# Minibinder variants against chloramphenicol phosphotransferase

Target, chloramphenicol phosphotransferase from Actinomycetes: MPESPRPTAPDGPRPGTVPGEPLTGKIIFLNGTSSSGKSSIAAELLRILDEPWFHMPVDAFHAMRSPREVAPEELPLVLRRTWQGFHRAVAGMAAAGNNVVVDHVLSEEWRLRDCLRLFEPRNVVLVGVRCSLEELRRREQARGDRPAGLAARQLRQVHAYGPYDVECDTTTASSVDCARRIRSFLARRPFPTAFERLRAEAAPGGQPLGDRPWPPGP

Starting binder: MKVEDVMIKFKLKVDEKTEEEAYGFPSEKKGVVYVISQNPNAGSYLMITEGKLEDFLNGEFKPTKVIDANIPNLKEAIEKALKLLKE

Structure prediction before any mutation:
Amino acid sequence: MPESPRPTAPDGPRPGTVPGEPLTGKIIFLNGTSSSGKSSIAAELLRILDEPWFHMPVDAFHAMRSPREVAPEELPLVLRRTWQGFHRAVAGMAAAGNNVVVDHVLSEEWRLRDCLRLFEPRNVVLVGVRCSLEELRRREQARGDRPAGLAARQLRQVHAYGPYDVECDTTTASSVDCARRIRSFLARRPFPTAFERLRAEAAPGGQPLGDRPWPPGP
Amino acid sequence: MKVEDVMIKFKLKVDEKTEEEAYGFPSEKKGVVYVISQNPNAGSYLMITEGKLEDFLNGEFKPTKVIDANIPNLKEAIEKALKLLKE
């Protein structure tokens, strides 16, 4: 029983077939508390990945702000605009074809929602950088360069908003082990990605994100 | 001046369940206290705030001014607080 040959369409592969590289750059999104080891993982990723990558830590953007006095009620807006600028800078880098390791703390839902609106979901690998509370406290004490308690506060919220593509537990794993795990995931990149799923969950019928204005100030 | 002579370590209430370490630098002459604390929204950075000394002494610190919200480490924060005390 011979099959009739199908006509060959000139428009190339079916929707959902991954052609070569996408037009936009890839994003490895490291989410975890202060002291969880994100910057060490980012440094190792830049060393082992075959393509050029940029480390973009959110803290570098906060460091760009002038050290000006502000009224306490103005500080939340100043910080929010810094985060909004950071998210848009990442999106702009990716849109230009650059690969980016984002180093962030998603301790408020609006930060995740802003990134979900801005980043191409198929190009994001969302990485949970976990560390036990006990180890975070030990790291804060050993550093001696800040008051204790920030990581514990962040830990209540930072991992609340979605499952990850990759989880790395720096309590027991080195930054080298974590970077290799992320690289291995990049080679396979199953769909749907965490960002694809999270964007769908945030649509009408879940959480309202569609026509929302810019996240409200506190 | 020596830091331990002018710096008061205390617990800053950040919500109903959470207290974080903070450091107070009182100025009786100015009637204010300078407080070094974590910047909860910019995790690698510390901030210095100013508030009324009376509120601080009553355990009810409320900042009236954010002096600097992006100080990279405790050493620099302490240096800045000490400079403010001298003014």

All structures and binding outcomes here are computed predictions, so experiments might show something different.

## The central loop and strand 5

Step 1. Would you expect aspartate in place of the binder's Ser44, with glutamine in place of Leu46, to destabilise the complex?

Result: Yes, the complex is likely destabilised, and the starting binder remains the current lead. In this loop, Ser44 hydrogen-bonds to target Asp59, while Leu46 rests against target Arg146 and Pro147. The variant cannot be placed reliably. Aspartate may repel Asp59 and glutamine may pack less well, but the effects cannot be separated.

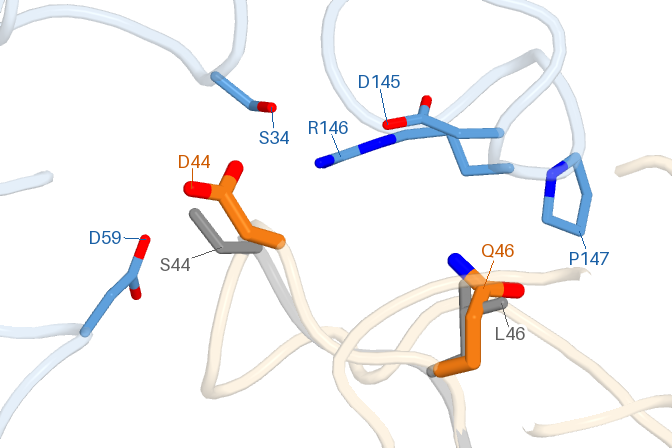
Aspartate in place of Ser44 and glutamine in place of Leu46, overlaid on the earlier pose, with old side chains gray, new ones orange, and target residues including Asp59, Arg146 and Pro147 blue. In every panel, a dashed line is a polar contact in that particular model; the text counts only contacts that most of the models share.

Step 2. How does leucine in place of Val66 affect the binder's recognition of the target?

Result: Recognition is predicted to suffer. On strand 5, Val66 shares a backbone hydrogen bond with target Val70 and nestles against Val70, Pro72 and Leu75. Leucine yields no dependable pose, perhaps because valine's compact, beta-branched shape better suits this strand and its nonpolar neighbours.

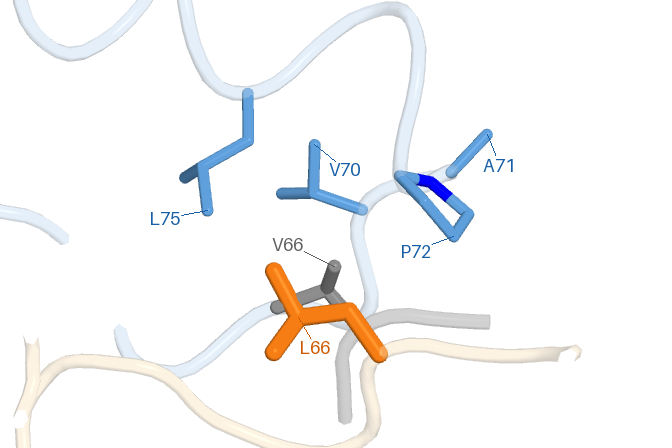
Leucine in place of Val66, beside target Val70, Pro72 and Leu75.

Step 3. Is there any binding benefit from tyrosine in place of Lys65?

Result: None; it is a predicted liability. Lys65, also on strand 5, lies against target Glu69 and forms a salt bridge with it. The variant's contacts are uncertain, but neutral tyrosine cannot supply that charge pairing.

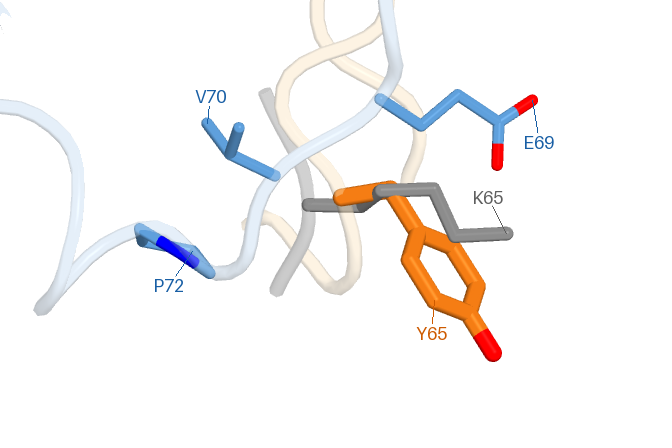
Tyrosine in place of Lys65, near target Glu69.

Step 4. Would alanine in place of Asp68 compromise the binder's hold?

Result: Yes, the hold is likely compromised. Asp68 on strand 5 touches target Pro67, and no trustworthy arrangement emerges with alanine. That contact alone does not explain the loss.

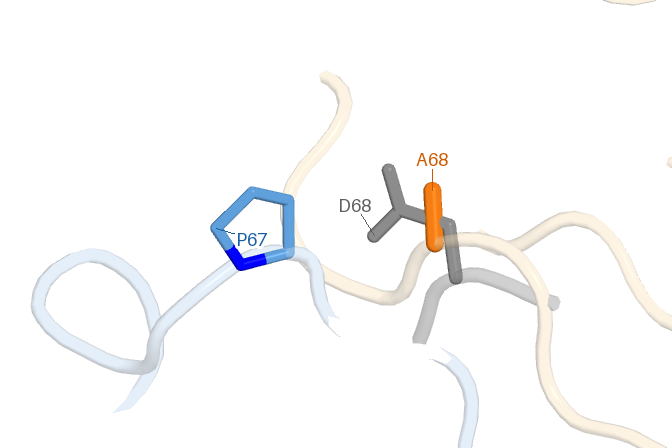
Alanine in place of Asp68, beside target Pro67.

Step 5. If the binder had asparagine in place of Gln38, would it lose grip?

Result: No, its grip is predicted to tighten, and this becomes the current lead. The shorter loop residue keeps the hydrogen bond to target Pro147's backbone and the packing against Pro147 and Leu150, but no longer leans on target Arg146. It may make the same bond with less flexibility to surrender.

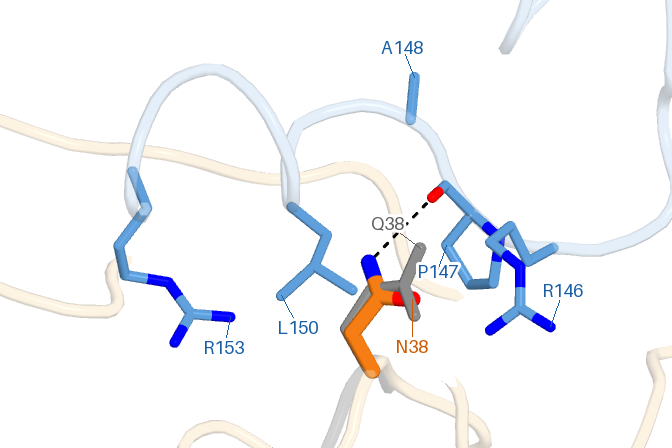
Asparagine in place of Gln38, among target Arg146, Pro147 and Leu150.

Step 6. Would you expect methionine in place of Lys65, with leucine in place of Ile67, to destabilise the complex?

Result: Yes, it is likely destabilised severely. Both original strand residues contact target Glu69, and the variant finds no convincing pose. Losing lysine's salt bridge is a plausible cause, consistent with step 3, though leucine may contribute.

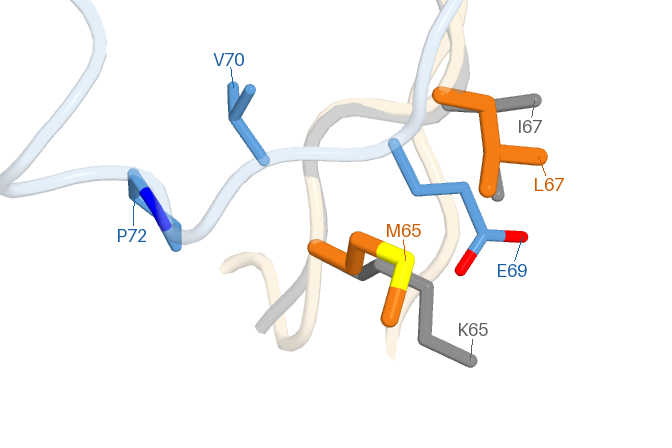
Methionine in place of Lys65 and leucine in place of Ile67, overlaid on the earlier pose near target Glu69.

Step 7. What does lysine in place of Leu46 do to recognition?

Result: Predicted recognition suffers greatly. Leu46 gives the loop a nonpolar surface against target Arg146 and Pro147. The new geometry is unresolved, but lysine would probably bring a positive charge uncomfortably close to that arginine.

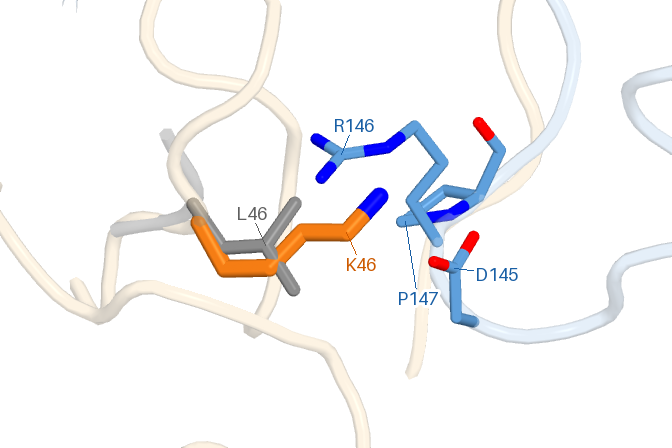
Lysine in place of Leu46, overlaid on the earlier pose beside target Asp145, Arg146 and Pro147.

Step 8. Does binding benefit from alanine in place of Ile67?

Result: Neither benefit nor harm is predicted, so the current lead keeps isoleucine. Ile67 rests on target Glu69, whereas alanine only grazes target Arg68 and Glu69. This packing seems to contribute little.

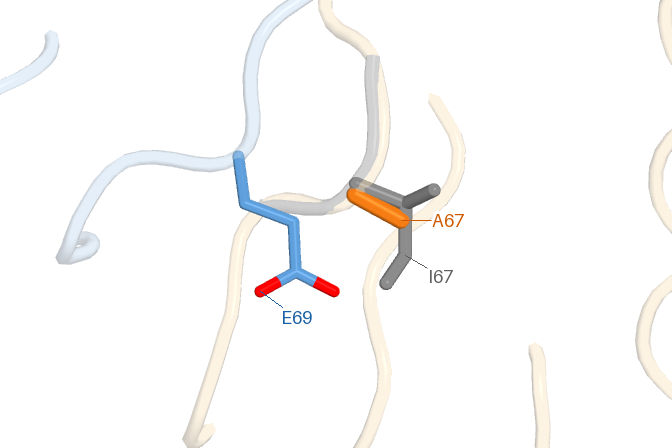
Alanine in place of Ile67, next to target Glu69.

## The loops around target His62 and Trp83

Step 9. Would threonine in place of Asn70 compromise the binder's hold?

Result: Unlikely; the hold probably tightens greatly, and the swap joins the current lead. Asn70 hydrogen-bonds to the backbone of target His62 and Arg65, while threonine simply packs against Arg65. Elsewhere, hydrogen bonds appear between binder Ala69's backbone and target Arg65, binder Asn41's backbone and target Arg111, and binder Glu21 and target Ala148's backbone. Binder Ala42 loses contact with His62. Threonine may let the loops settle more favourably, outweighing the bonds it gives up.

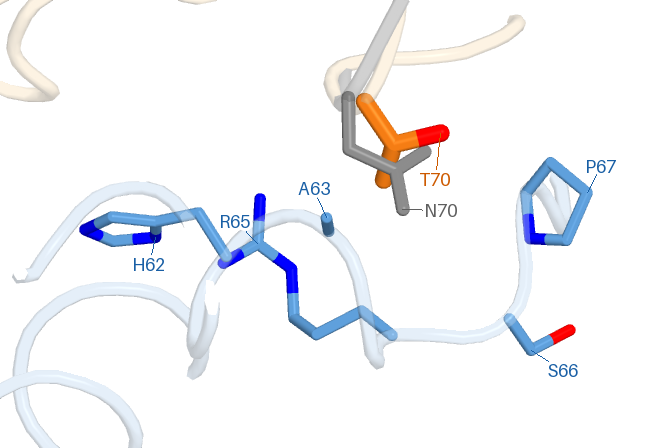
Threonine in place of Asn70, near target His62 and Arg65.

Step 10. With aspartate in place of Asn41 and leucine in place of Tyr45, would the binder lose grip?

Result: No, its modelled grip tightens, and both swaps are carried forward. Asp41 keeps asparagine's contact with target Trp83 and adds Leu79, though the backbone bond to target Arg111 is absent here. Leu45 covers target His62 and Ala63, as tyrosine does. Binder Ala42 regains His62, and binder Ser44 hydrogen-bonds to target Ser34. A negative charge near Arg111 may help, but neither swap is tested alone.

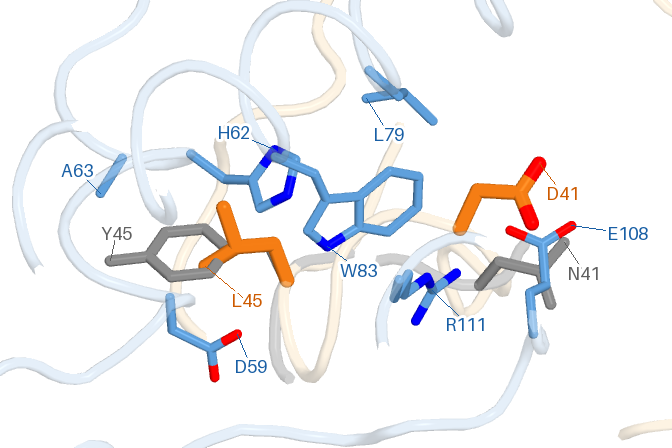
Aspartate in place of Asn41 and leucine in place of Tyr45, with target His62, Ala63, Leu79, Trp83 and Arg111.

Step 11. Would you expect valine in place of Asp41, with tyrosine in place of Ile67, to destabilise the complex?

Result: Yes, a large loss of stability is expected. Valine still meets target Leu79 and Trp83, and tyrosine packs against target Glu69, which isoleucine only brushes in this lead. Hydrogen bonds to target Ser34 and Arg65 vanish, while others to Arg146 and Arg153 appear. These exchanges do not readily explain so large a drop.

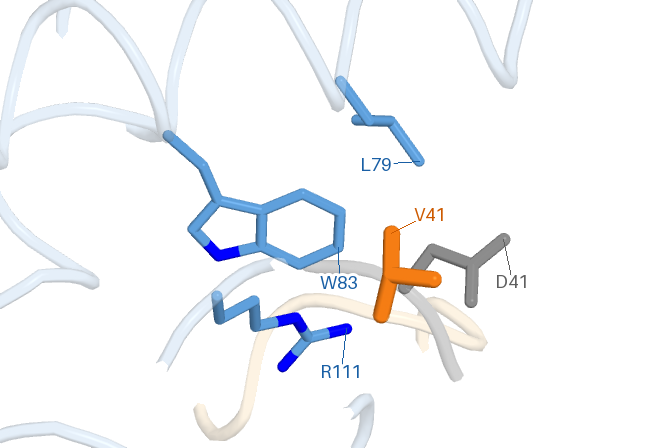
Valine in place of Asp41, beside target Leu79, Trp83 and Arg111.

## The strand contacts and the loop at position 39

Step 12. How is recognition affected by glutamate in place of Asp15, with histidine in place of Ile36?

Result: Recognition is predicted to suffer badly. Asp15 on strand 1 forms a salt bridge with target Arg156, and Ile36 on strand 3 scarcely reaches target Pro147. The variant's placement is unreliable. The longer acid might misalign the bridge, or histidine might disturb the binder's own packing.

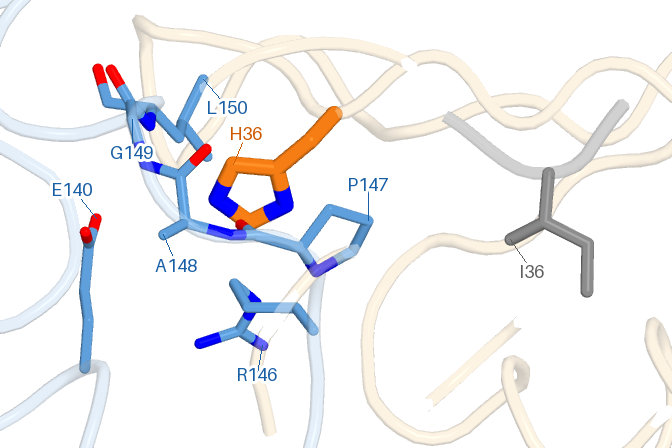
Histidine in place of Ile36, overlaid on the earlier pose near target Arg146, Pro147 and Leu150.

Step 13. Is there any binding benefit from tyrosine in place of Val66?

Result: None; it is a computed liability. Tyrosine preserves the backbone bond to target Val70 and the contacts with Val70, Pro72 and Leu75. Binder Ser44 and Ala69 lose their bonds to target Ser34 and Arg65, while binder Gly43 gains bonds to target Asp59 and Arg146. The bulky ring may shift how the binder sits.

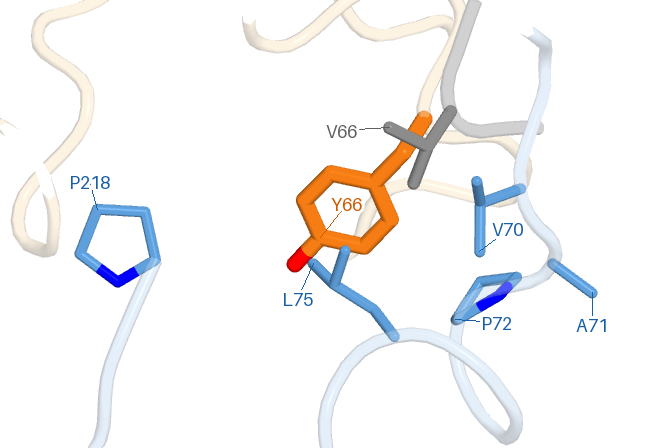
Tyrosine in place of Val66, against target Val70, Pro72 and Leu75.

Step 14. Would isoleucine in place of both Glu20 and Val66 compromise the hold?

Result: Yes, likely by a wide margin, and no clear pose emerges. Glu20 on strand 2 touches target Gly149 and forms a salt bridge with target Arg153, which isoleucine cannot do. Position 66 also grows again, so either swap could be responsible.

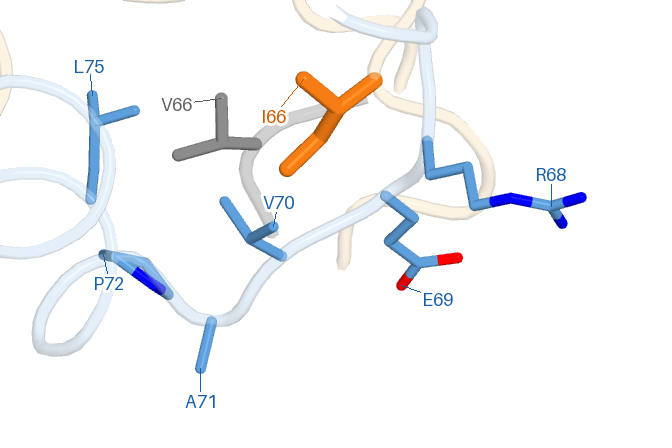
Isoleucine in place of Val66, overlaid on the earlier pose beside target Val70, Pro72 and Leu75.

Step 15. With proline in place of Glu21 and arginine in place of Asn39, would the binder lose grip?

Result: No, its grip is expected to tighten, making this the current lead. On strand 2, proline keeps contact with target Ala148 but forfeits glutamate's hydrogen bonds to it and its packing against target Pro147. In the loop, Asn39 only skims target Leu79. Arginine packs against and hydrogen-bonds to target His62, and its backbone bonds to target Arg153, although its charge sits near target Arg65.

Neighbouring binder residues Pro40, Asp41 and Ala42 gain hydrogen bonds to target Arg153, Trp83 and Gln154, respectively. Ala42 leaves His62, and binder Ser44 loses its bonds to target Ser34 and Asp59. A reseated loop may explain the gain, which belongs to the pair of swaps.

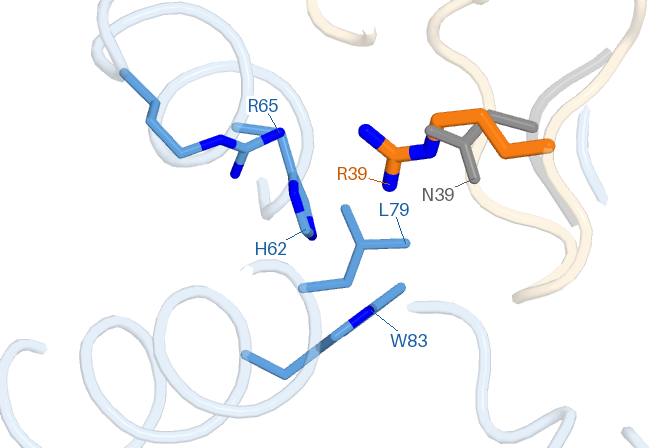
Arginine in place of Asn39, among target His62, Arg65, Leu79 and Trp83.

Step 16. Would you expect methionine in place of Arg39 to destabilise the complex?

Result: No, stability likely stays about the same, and arginine is retained. Methionine gives up the bonds to target His62 and Arg153 and makes only glancing contacts. Relief of repulsion from target Arg65, and binder Ser44's restored backbone bond to target Asp59, may compensate.

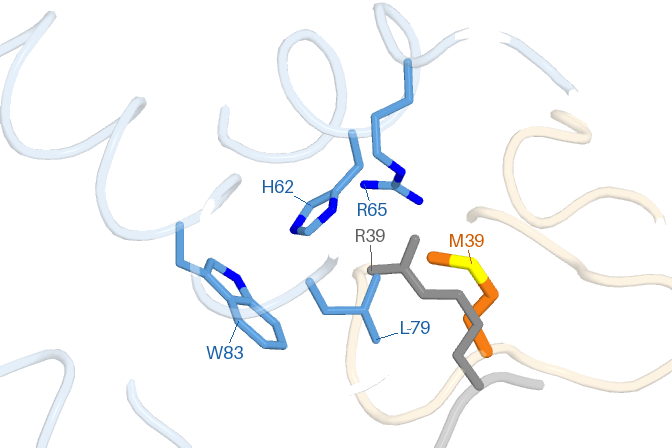
Methionine in place of Arg39, near target His62, Arg65 and Leu79.

## The whole interface

The best design comes from step 15 and is predicted to bind far better than the start. It carries Pro21, Asn38, Arg39, Asp41, Leu45 and Thr70.

Its sequence: MKVEDVMIKFKLKVDEKTEEPAYGFPSEKKGVVYVISNRPDAGSLLMITEGKLEDFLNGEFKPTKVIDATIPNLKEAIEKALKLLKE

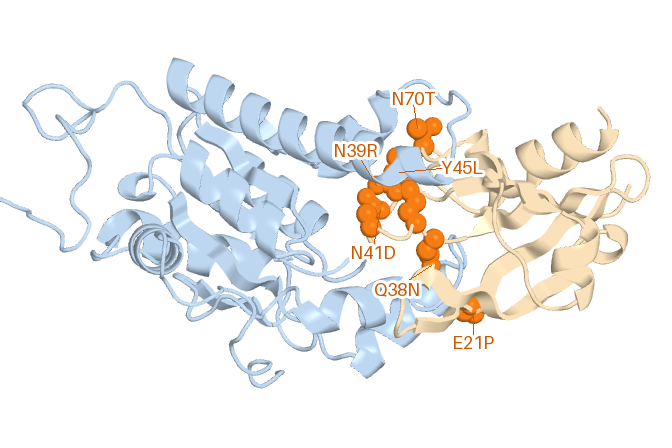
The final complex, with the target pale blue, the binder pale orange and side chains that differ from the start as orange spheres.

On strand 5, the predictions favour a positive Lys65 facing target Glu69, a compact Val66 against the target's nonpolar patch, and Asp68 beside target Pro67. Binder position 67 tolerates trimming to alanine.

In the loops, they favour a short amide at 38, nonpolar leucine at 46 and, especially, threonine at 70. Asp41 with Leu45, and Pro21 with Arg39, are supported only as pairs, and methionine serves about as well at 39. The binder's acidic Asp15 and Glu20 pair with target Arg156 and Arg153 and seem worth keeping, though neither is changed alone.

The predictions argue against enlarging binder position 66, removing the charge at 65, trimming 68 to alanine, or putting a positive charge at 46 beside target Arg146.